# Antibody Fv replacements against a Sphingomonas PIN domain-containing protein

Target, the Sphingomonas PIN domain-containing protein: MNLMLDTNAVLWWFEDNPRLGKARELIKSNTGGVAVSVVSLWECVIKSKTGKLQVAIERLERELADQGFERLSITRQHLARLEALVPMHRDPFDLMIIAQAQVEGYTIVTSDARFGDYPVPVIRCG

Starting Fv, numbered sequentially along each chain: VH: EVQLVQSGAEVKKPGASVKVSCKASGYTFTEYQMSWVRQAPGQRLEWMGYIQPKSGITKYNEKFTGRVTITRDTSASTAYMELSSLRSEDTAVYYCARALSGISPTDSSPFDYWGQGTLVTVSS VL: DIQMTQSPSSLSASVGDRVTITCRASQDYDSFVNWYQQKPGKAPKLLLYYTDRLASGVPSRFSGSGSGTDYTLTISSLQPEDFATYFCQQGHDTPRTFGGGTKVEIK

Folding the sequences together gives this model.
Amino acid sequence: MNLMLDTNAVLWWFEDNPRLGKARELIKSNTGGVAVSVVSLWECVIKSKTGKLQVAIERLERELADQGFERLSITRQHLARLEALVPMHRDPFDLMIIAQAQVEGYTIVTSDARFGDYPVPVIRCG
Amino acid sequence: EVQLVQSGAEVKKPGASVKVSCKASGYTFTEYQMSWVRQAPGQRLEWMGYIQPKSGITKYNEKFTGRVTITRDTSASTAYMELSSLRSEDTAVYYCARALSGISPTDSSPFDYWGQGTLVTVSS
Amino acid sequence: DIQMTQSPSSLSASVGDRVTITCRASQDYDSFVNWYQQKPGKAPKLLLYYTDRLASGVPSRFSGSGSGTDYTLTISSLQPEDFATYFCQQGHDTPRTFGGGTKVEIK
């Protein structure tokens, strides 16, 4: 199974947060790829600049590499999918994550119920 | 081998200021939030505020509005807390405390390492 | 601000006793509680975090539980070195608020 962790799920993974729940075992035992979008890294930088999160981006990228998680860049194909996506809510970070997961064939690990409004596989945590 | 070593005890008169230092070692100082917490004799622990050492962003407990200033010197791996307009009620042990995770929400992380404490006594 | 009410304020127990300390949050923010141990003249030491996770080097006789507004710290078999004051701390928001403490004395 190819997994994409949303922003909260990747943070909960690295801080050993129990809110990740049963999804932690799925990630640990997963034989497919685990990816994190560059959009989640961008959101972390924004939250760090506003004082909502303590993270250095170079540390987060180092932790991703150490875990073998792929940092997924934005491609033209992702942007084309995003353009065609009908938004059910107003979070641009979420919309790009959904578009990328649809293009790449990822199952999204998220605590946000609103991801279930889109035609993309979701594993709920939180 | 994480260590937080604080400056020594201080005796101050009412109306003065005090500045307490907290030197960190055994970890990358800029990757962890640092809080200041005080404890008056026989009282509960009281959070004063934090600093994010890389950016210098601070947040303060409103109880200390206008009296507390938290700073750092990243080249010295040292955090500072200055409390002004001291009163007898400010007599307490002052601690620096590091957040458990370097990747965490700043409002929820536990404090895994503490300085030894600095007694500040305010008396006339 | 989230207020943390801790009970009892003190207790006496014998070595080997099971000790339970409770902590109540003023509101349910779907959050966690951290626990600290403080011996006289010493800084607090992190004991449990995220309600039930043991900090490094903490013996397994310490355990935590709870959800919503009610949280507990349990010492399954009290040892002489457990004579201390215990504080809870809410893990949700600033200001970072602590309980009033529970002093555990050996009878």

All structures and binding outcomes here were computed, with no affinity measurement to support them.

## The heavy-chain loops and their light-chain neighbours

Step 1 applied heavy p.Gln52Lys/heavy p.Ile103Tyr/light p.Tyr50Asn to the starting Fv, the initial template (the best design so far). Heavy Gln52 had hydrogen-bonded to the target Gly51 backbone, heavy Ile103 had nestled against target Phe14, Val55, Arg59 and Leu60, and light Tyr50 had rested on target Asn17 and Pro18. The variant underperformed badly in silico and had no reliable pose. Tyrosine may have crowded the largely hydrophobic site, but no replacement could be blamed individually.

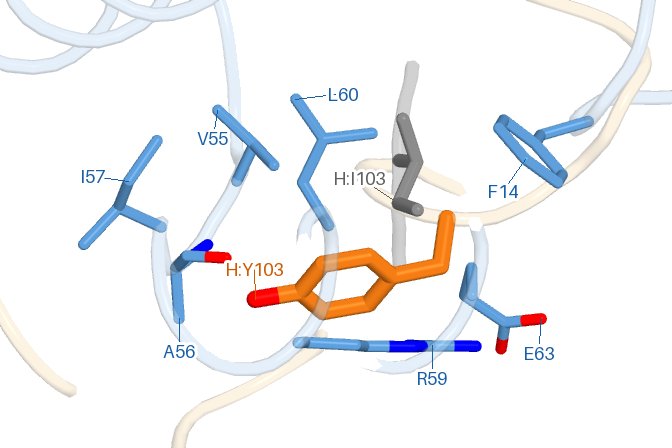
Heavy p.Ile103Tyr overlaid on the earlier pose near target Phe14, Val55 and Leu60, with the old side chain gray, the new one orange and target residues blue. The close-ups each come from a single predicted structure, whose polar contacts are dashed; the text counts only contacts that most of the models share.

Step 2 made heavy p.Ser104Lys, where serine had shared a backbone-to-backbone hydrogen bond with target Gln54. It underperformed the template in silico, and its placement was uncertain. That bond needed no particular side chain, so lysine's length or charge was the likelier problem.

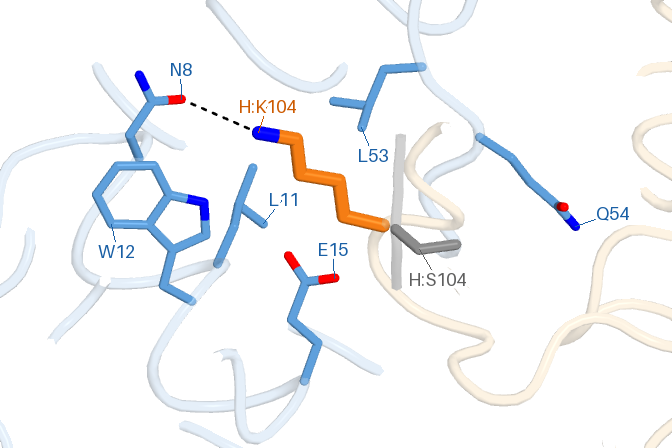
Heavy p.Ser104Lys with target Leu11, Trp12, Glu15 and Gln54.

Step 3 combined heavy p.Glu31Leu/light p.Asp30Ser/light p.Phe32Tyr. Heavy Glu31 had formed salt bridges with target Arg59 and Arg62, the light Asp30 backbone had hydrogen-bonded to target Arg19, and light Phe32 had lain against target Pro18 and Arg19. In silico, the combination underperformed. No dependable complex emerged, though leucine's inability to form salt bridges plausibly contributed.

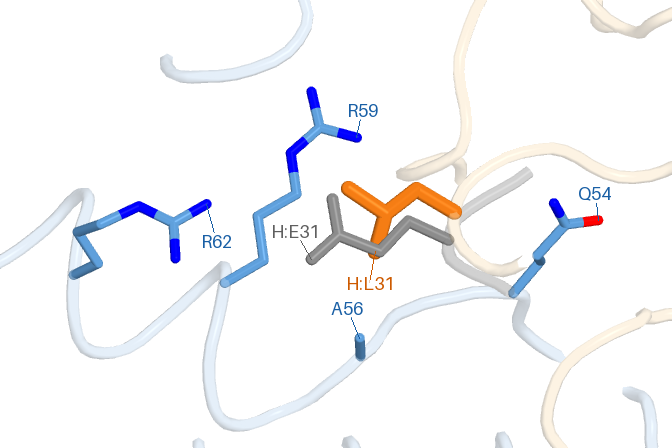
Heavy p.Glu31Leu beside target Arg59 and Arg62.

Step 4 introduced heavy p.Pro53Leu/heavy p.Thr106Gly/light p.Phe32His. Heavy Pro53 had grazed target Gln54, while heavy Thr106 had hydrogen-bonded to the target Gly51 backbone and leaned on target Leu53 and Gln54. Light Phe32 had covered target Pro18 and Arg19. This design underperformed by a wide margin in silico, with no trustworthy binding mode. Losing a proline and gaining a glycine may have loosened the heavy loops.

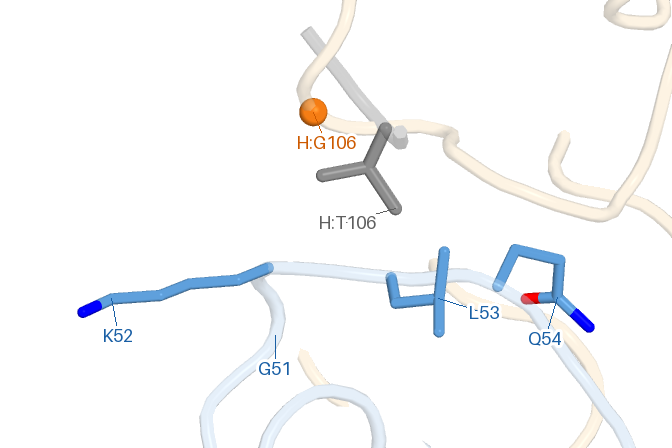
Heavy p.Thr106Gly overlaid on the earlier pose, with target Gly51 through Gln54.

Step 5 paired heavy p.Glu31Ser/light p.Asp30Glu, at the residues that had engaged target Arg59 and Arg62, and target Arg19, respectively. The pair underperformed in silico and could not be placed reliably. As in step 3, removing the negative charge at heavy position 31 was a possible cause, though not an isolated one.

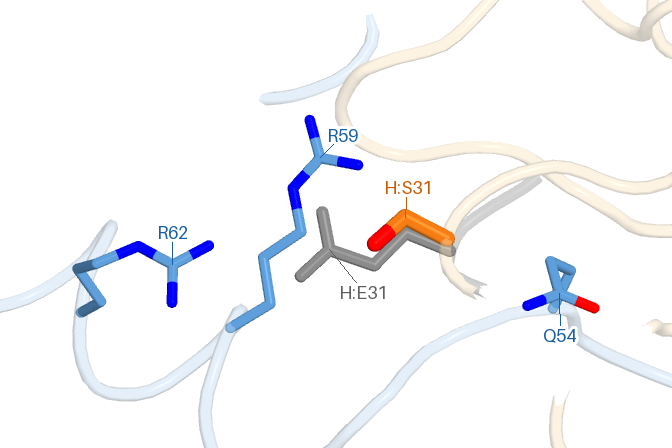
Heavy p.Glu31Ser overlaid on the earlier pose, with target Gln54, Arg59 and Arg62.

## CDR-H3 and CDR-L1

Step 6 made heavy p.Leu100Arg/heavy p.Pro105Ser. The leucine had had no persistent target contact, and the proline had only brushed target Glu15, Lys52 and Leu53. The variant greatly outperformed the starting Fv in silico and became the template.

Heavy Arg100 hydrogen-bonded to the target Glu15 backbone. Heavy Ser105 sat against target Leu11 and hydrogen-bonded to target Trp12 and Glu15, also reaching the latter through its own backbone. Heavy Ile103 exchanged target Val55 for Leu11 and Glu63, the heavy Glu31 backbone gained a bond to target Gln54, and heavy Gln52 and Ile57 left target Gly51. Serine offered a hydroxyl and a backbone NH that proline lacked, which probably suited this polar spot, but its share could not be separated from arginine's.

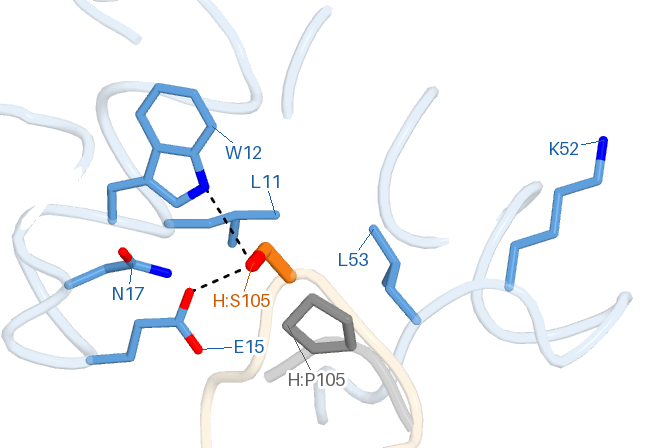
Heavy p.Pro105Ser with target Leu11, Trp12 and Glu15.

Step 7 tested light p.Phe32Glu, replacing the ring that had lain over target Pro18 and Arg19. It underperformed in silico. Glutamate retained only the proline contact, and light Asp30 lost a salt bridge it had made to target Arg19 in the template. The position apparently benefited more from an aromatic surface than from another acid near the arginine.

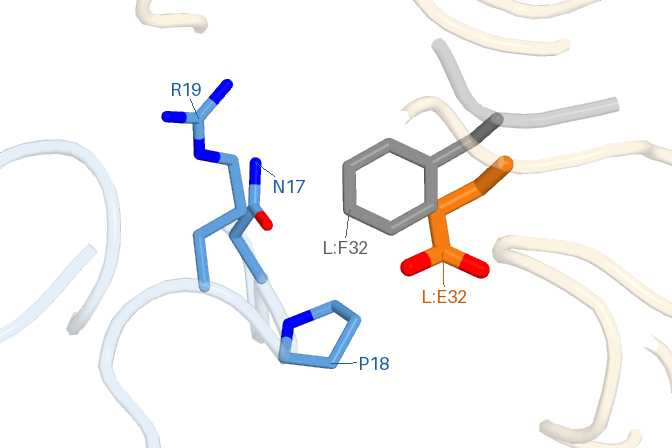
Light p.Phe32Glu with target Asn17, Pro18 and Arg19.

Step 8 combined heavy p.Ser101Ala/heavy p.Ser105Leu/light p.Phe32Thr. Heavy Ser101 had skimmed target Glu15 and Gln54, heavy Ser105 had engaged target Leu11, Trp12 and Glu15, and light Phe32 had covered target Pro18 and Arg19. In silico, the design underperformed severely. Heavy Leu105 kept only the backbone bond to target Glu15, while heavy Ala101 and light Thr32 made marginal contact. Heavy Ile103 lost target Leu11, and light Asp30 its salt bridge. Removing the position 105 hydroxyl and the aromatic ring may both have mattered.

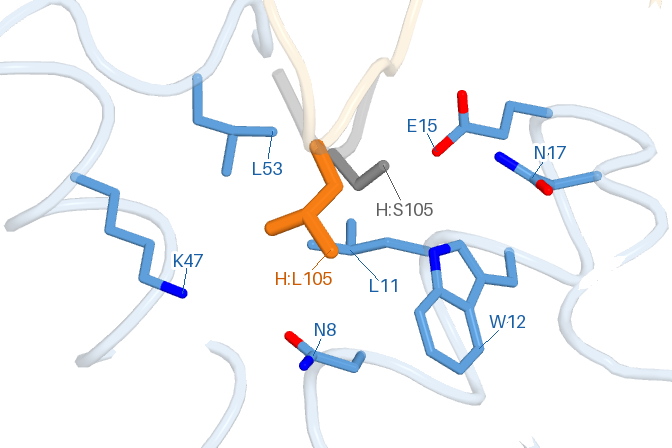
Heavy p.Ser105Leu near target Leu11, Trp12 and Glu15.

Step 9 changed that same serine alone, the partner of target Leu11, Trp12 and Glu15, through heavy p.Ser105Trp. The result was a large underperformance in silico. Tryptophan lay against target Gln54 instead, bonding backbone to backbone, and heavy Ile103 lost target Leu11. The indole was probably too large for the serine's niche.

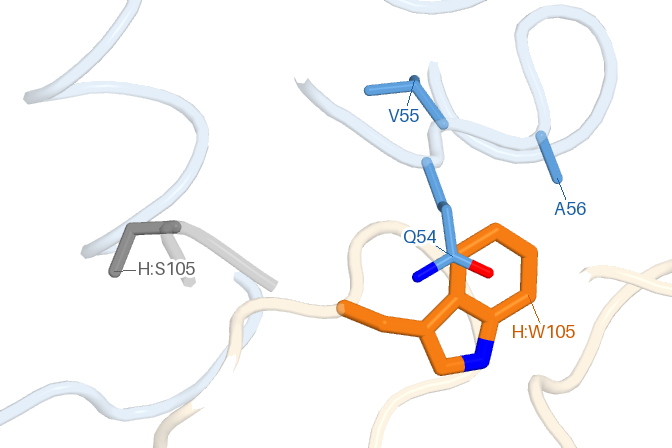
Heavy p.Ser105Trp, with the old binder overlaid on the new pose, near target Gln54, Val55 and Ala56.

## CDR-H2, CDR-L2 and the CDR-H3 tip

Step 10 introduced heavy p.Gln52Thr/heavy p.Gly102Leu. In this template the glutamine had rested on target Gln54, and the glycine had lightly touched target Gln54, Val55, Ala56 and Arg59. The pair underperformed sharply in silico, leaving the pose unresolved. Leucine may have lacked room, or disfavoured a loop shape that glycine allowed.

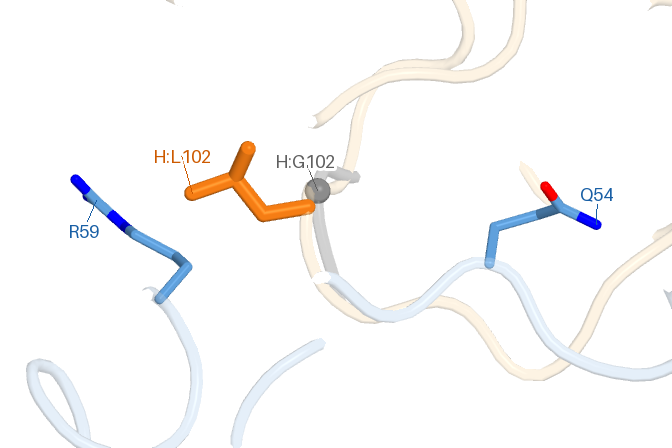
Heavy p.Gly102Leu with target Gln54 and Arg59.

Step 11 made light p.Tyr50Arg/light p.Arg53Asn. The tyrosine had hydrogen-bonded to target Glu15 and lain along target Asp16, Asn17 and Pro18. Light Arg53 had held target Asp16 by a salt bridge and a bond to its backbone, and touched target Pro18. The template far outperformed this variant in silico. No credible pose remained, and an arginine at light position 50 seemingly could not make up for the lost ring and ion pair.

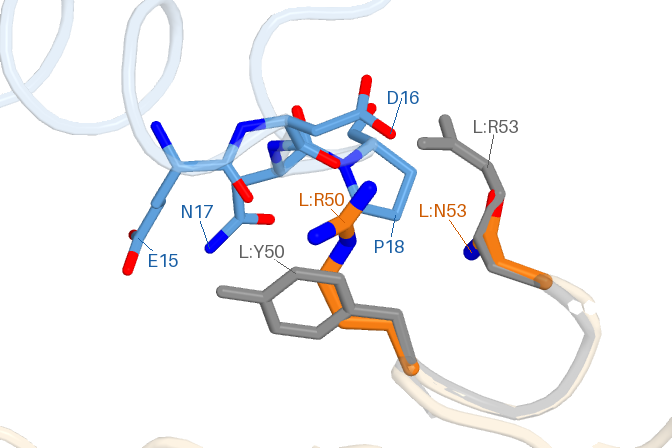
Light p.Tyr50Arg/light p.Arg53Asn overlaid on the earlier pose, with target Glu15 through Pro18.

Step 12 paired heavy p.Ile103Asp/light p.Phe32Tyr. The isoleucine had sat among target Leu11, Phe14, Arg59, Leu60 and Glu63, and the phenylalanine against target Pro18 and Arg19. This design greatly underperformed in silico, without a reliable complex. Burying a carboxylate among hydrophobic residues and near a glutamate was probably costly, although the tyrosine could have contributed.

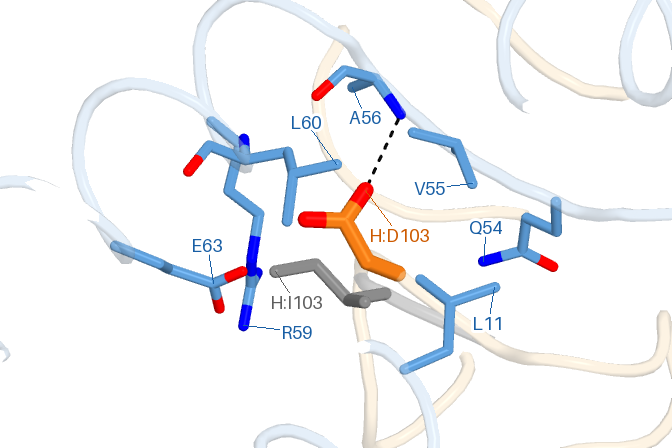
Heavy p.Ile103Asp with target Leu11, Arg59, Leu60 and Glu63.

Step 13 tested heavy p.Gln52Phe, where glutamine had contacted target Gln54. It outperformed the template in silico and was carried forward. The ring spanned target Gln54 and Val55, heavy Ser101 settled against target Glu15, and heavy Glu31 lost its backbone bond to target Gln54. Broader nonpolar packing was the likely benefit.

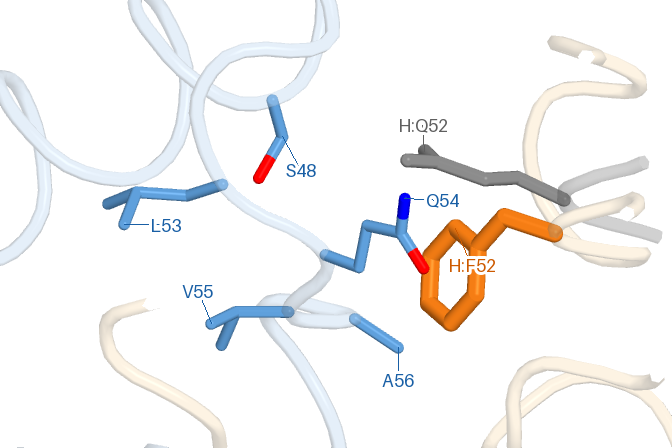
Heavy p.Gln52Phe beside target Gln54 and Val55.

## The CDR-H3 serines and the interface rim

Step 14 combined heavy p.Ser105Gly/light p.Tyr49Asp/light p.Tyr50Lys. The serine had engaged target Leu11, Trp12 and Glu15, light framework Tyr49 had just reached target Asp16, and light Tyr50 had rested on target Asn17 and Pro18. In silico, the combination underperformed by a large margin, and its position was uncertain. Possible causes included the missing serine hydroxyl, lost aromatic packing and a new acid near target Asp16.

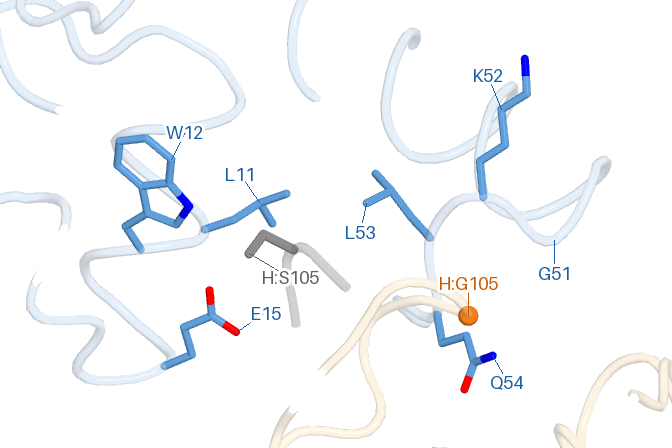
Heavy p.Ser105Gly overlaid on the earlier pose, with target Leu11, Trp12 and Glu15.

Step 15 made heavy p.Ser105Asn, at the serine that had touched target Leu11 and bonded to target Trp12 and Glu15. It strongly underperformed in silico. Asparagine contacted only target Leu53. Salt bridges from heavy Glu31 to target Arg59 and light Asp30 to target Arg19 disappeared, although heavy Glu31 gained contact with target Ala56 and heavy Tyr32 with target Arg59. Polarity alone seemed insufficient without serine's size and geometry.

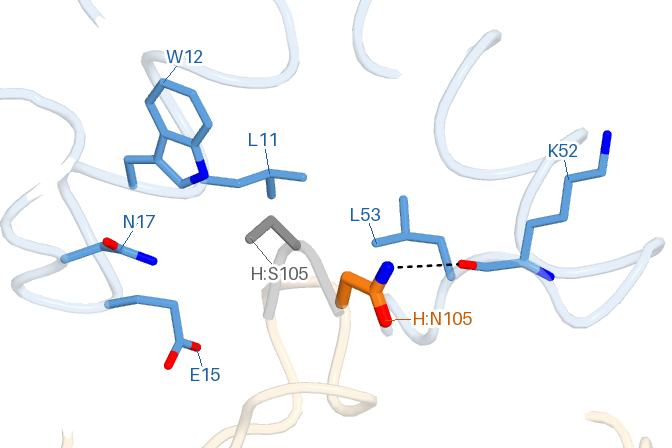
Heavy p.Ser105Asn with target Leu11, Trp12, Glu15 and Leu53.

Step 16 introduced heavy p.Ser55Asn/heavy p.Ser108Thr/light p.Asp30Glu. Neither serine had contacted the target consistently, while light Asp30 had held target Arg19 by a backbone hydrogen bond and a salt bridge. The variant outperformed the template in silico and took its place. Heavy Asn55 hydrogen-bonded to the target Ser48 backbone, heavy Thr108 found no lasting partner, and light Glu30 kept the backbone bond but not the salt bridge. The asparagine's bond was a plausible gain, but the replacements were not tested separately.

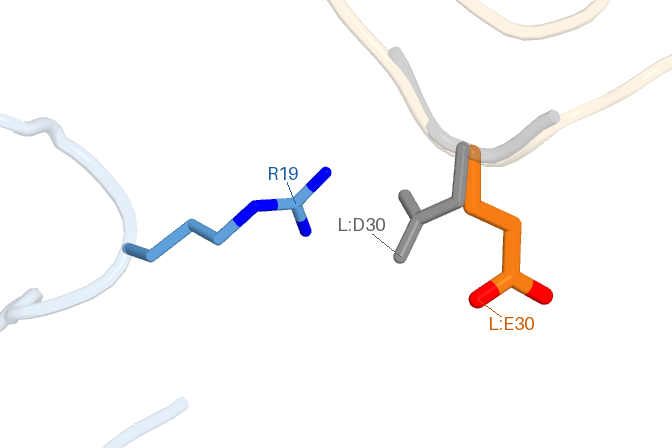
Light p.Asp30Glu with target Arg19.

Step 17 tested heavy p.Ser104Asn, where the serine backbone had paired with that of target Gln54. The replacement underperformed in silico. Asparagine touched target Leu11, Glu15 and Val55 and hydrogen-bonded to target Glu15 and the Gln54 backbone. Heavy Tyr50 also gained target Gln54, and heavy Ile57 target Gly51. However, heavy Ser105 lost target Leu11, Trp12 and its backbone bond to Glu15. The larger side chain probably displaced interactions worth more than those it added.

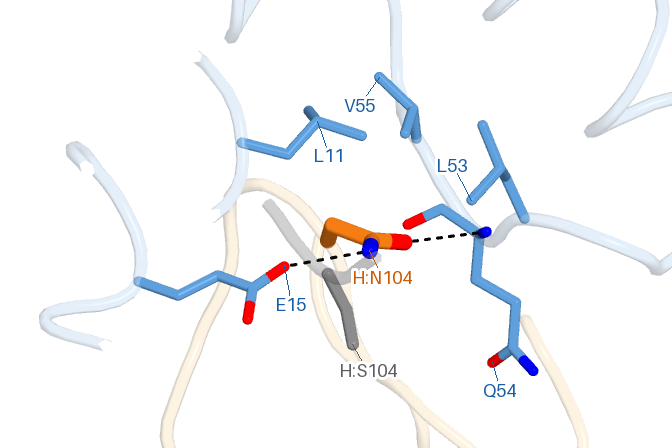
Heavy p.Ser104Asn with target Leu11, Glu15, Gln54 and Val55.

## The whole interface

The best design came from step 16 and carried heavy p.Gln52Phe/p.Ser55Asn/p.Leu100Arg/p.Pro105Ser/p.Ser108Thr and light p.Asp30Glu. It far outperformed the starting Fv in silico, with a confidently predicted interface.

Its sequence was: VH: EVQLVQSGAEVKKPGASVKVSCKASGYTFTEYQMSWVRQAPGQRLEWMGYIFPKNGITKYNEKFTGRVTITRDTSASTAYMELSSLRSEDTAVYYCARARSGISSTDTSPFDYWGQGTLVTVSS VL: DIQMTQSPSSLSASVGDRVTITCRASQDYESFVNWYQQKPGKAPKLLLYYTDRLASGVPSRFSGSGSGTDYTLTISSLQPEDFATYFCQQGHDTPRTFGGGTKVEIK

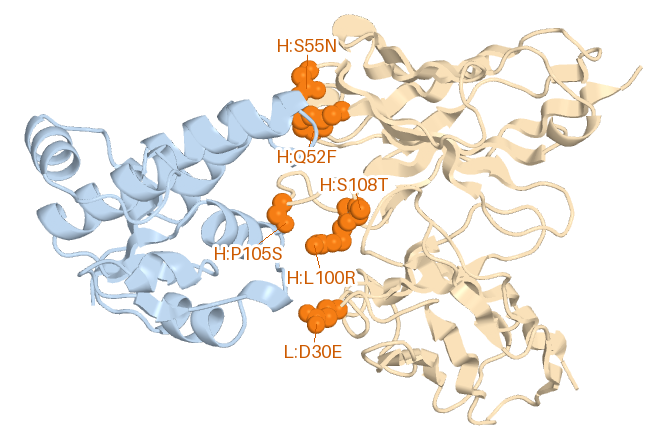
The whole final complex, with the target pale blue, the binder pale orange and side chains that differ from the start as orange spheres.

The predictions favoured a CDR-H3 that combined hydrophobic packing with compact hydrogen bonding: aliphatic heavy Ile103 against target Leu11, Phe14 and Leu60, small heavy Ser104 along the target Gln54 backbone, and heavy Ser105 bonded to target Trp12 and Glu15, accompanied by heavy Arg100. In CDR-H2 they favoured aromatic heavy Phe52 over target Gln54 and Val55 and, less certainly, the heavy Asn55 amide at target Ser48.

Around that centre, the preferred models kept the rings of light Phe32 and Tyr50 beside target Pro18, acidic heavy Glu31 facing target Arg59 and Arg62, and basic light Arg53 facing target Asp16. Of these, only light Phe32 was tested alone. Heavy Lys54 paired with target Glu58 but was never varied.

The predictions argued most directly against enlarging heavy Ser104 or Ser105 and against an acid at light position 32. Combined replacements also cautioned against bulk at heavy position 102 and a charge or large ring at heavy position 103.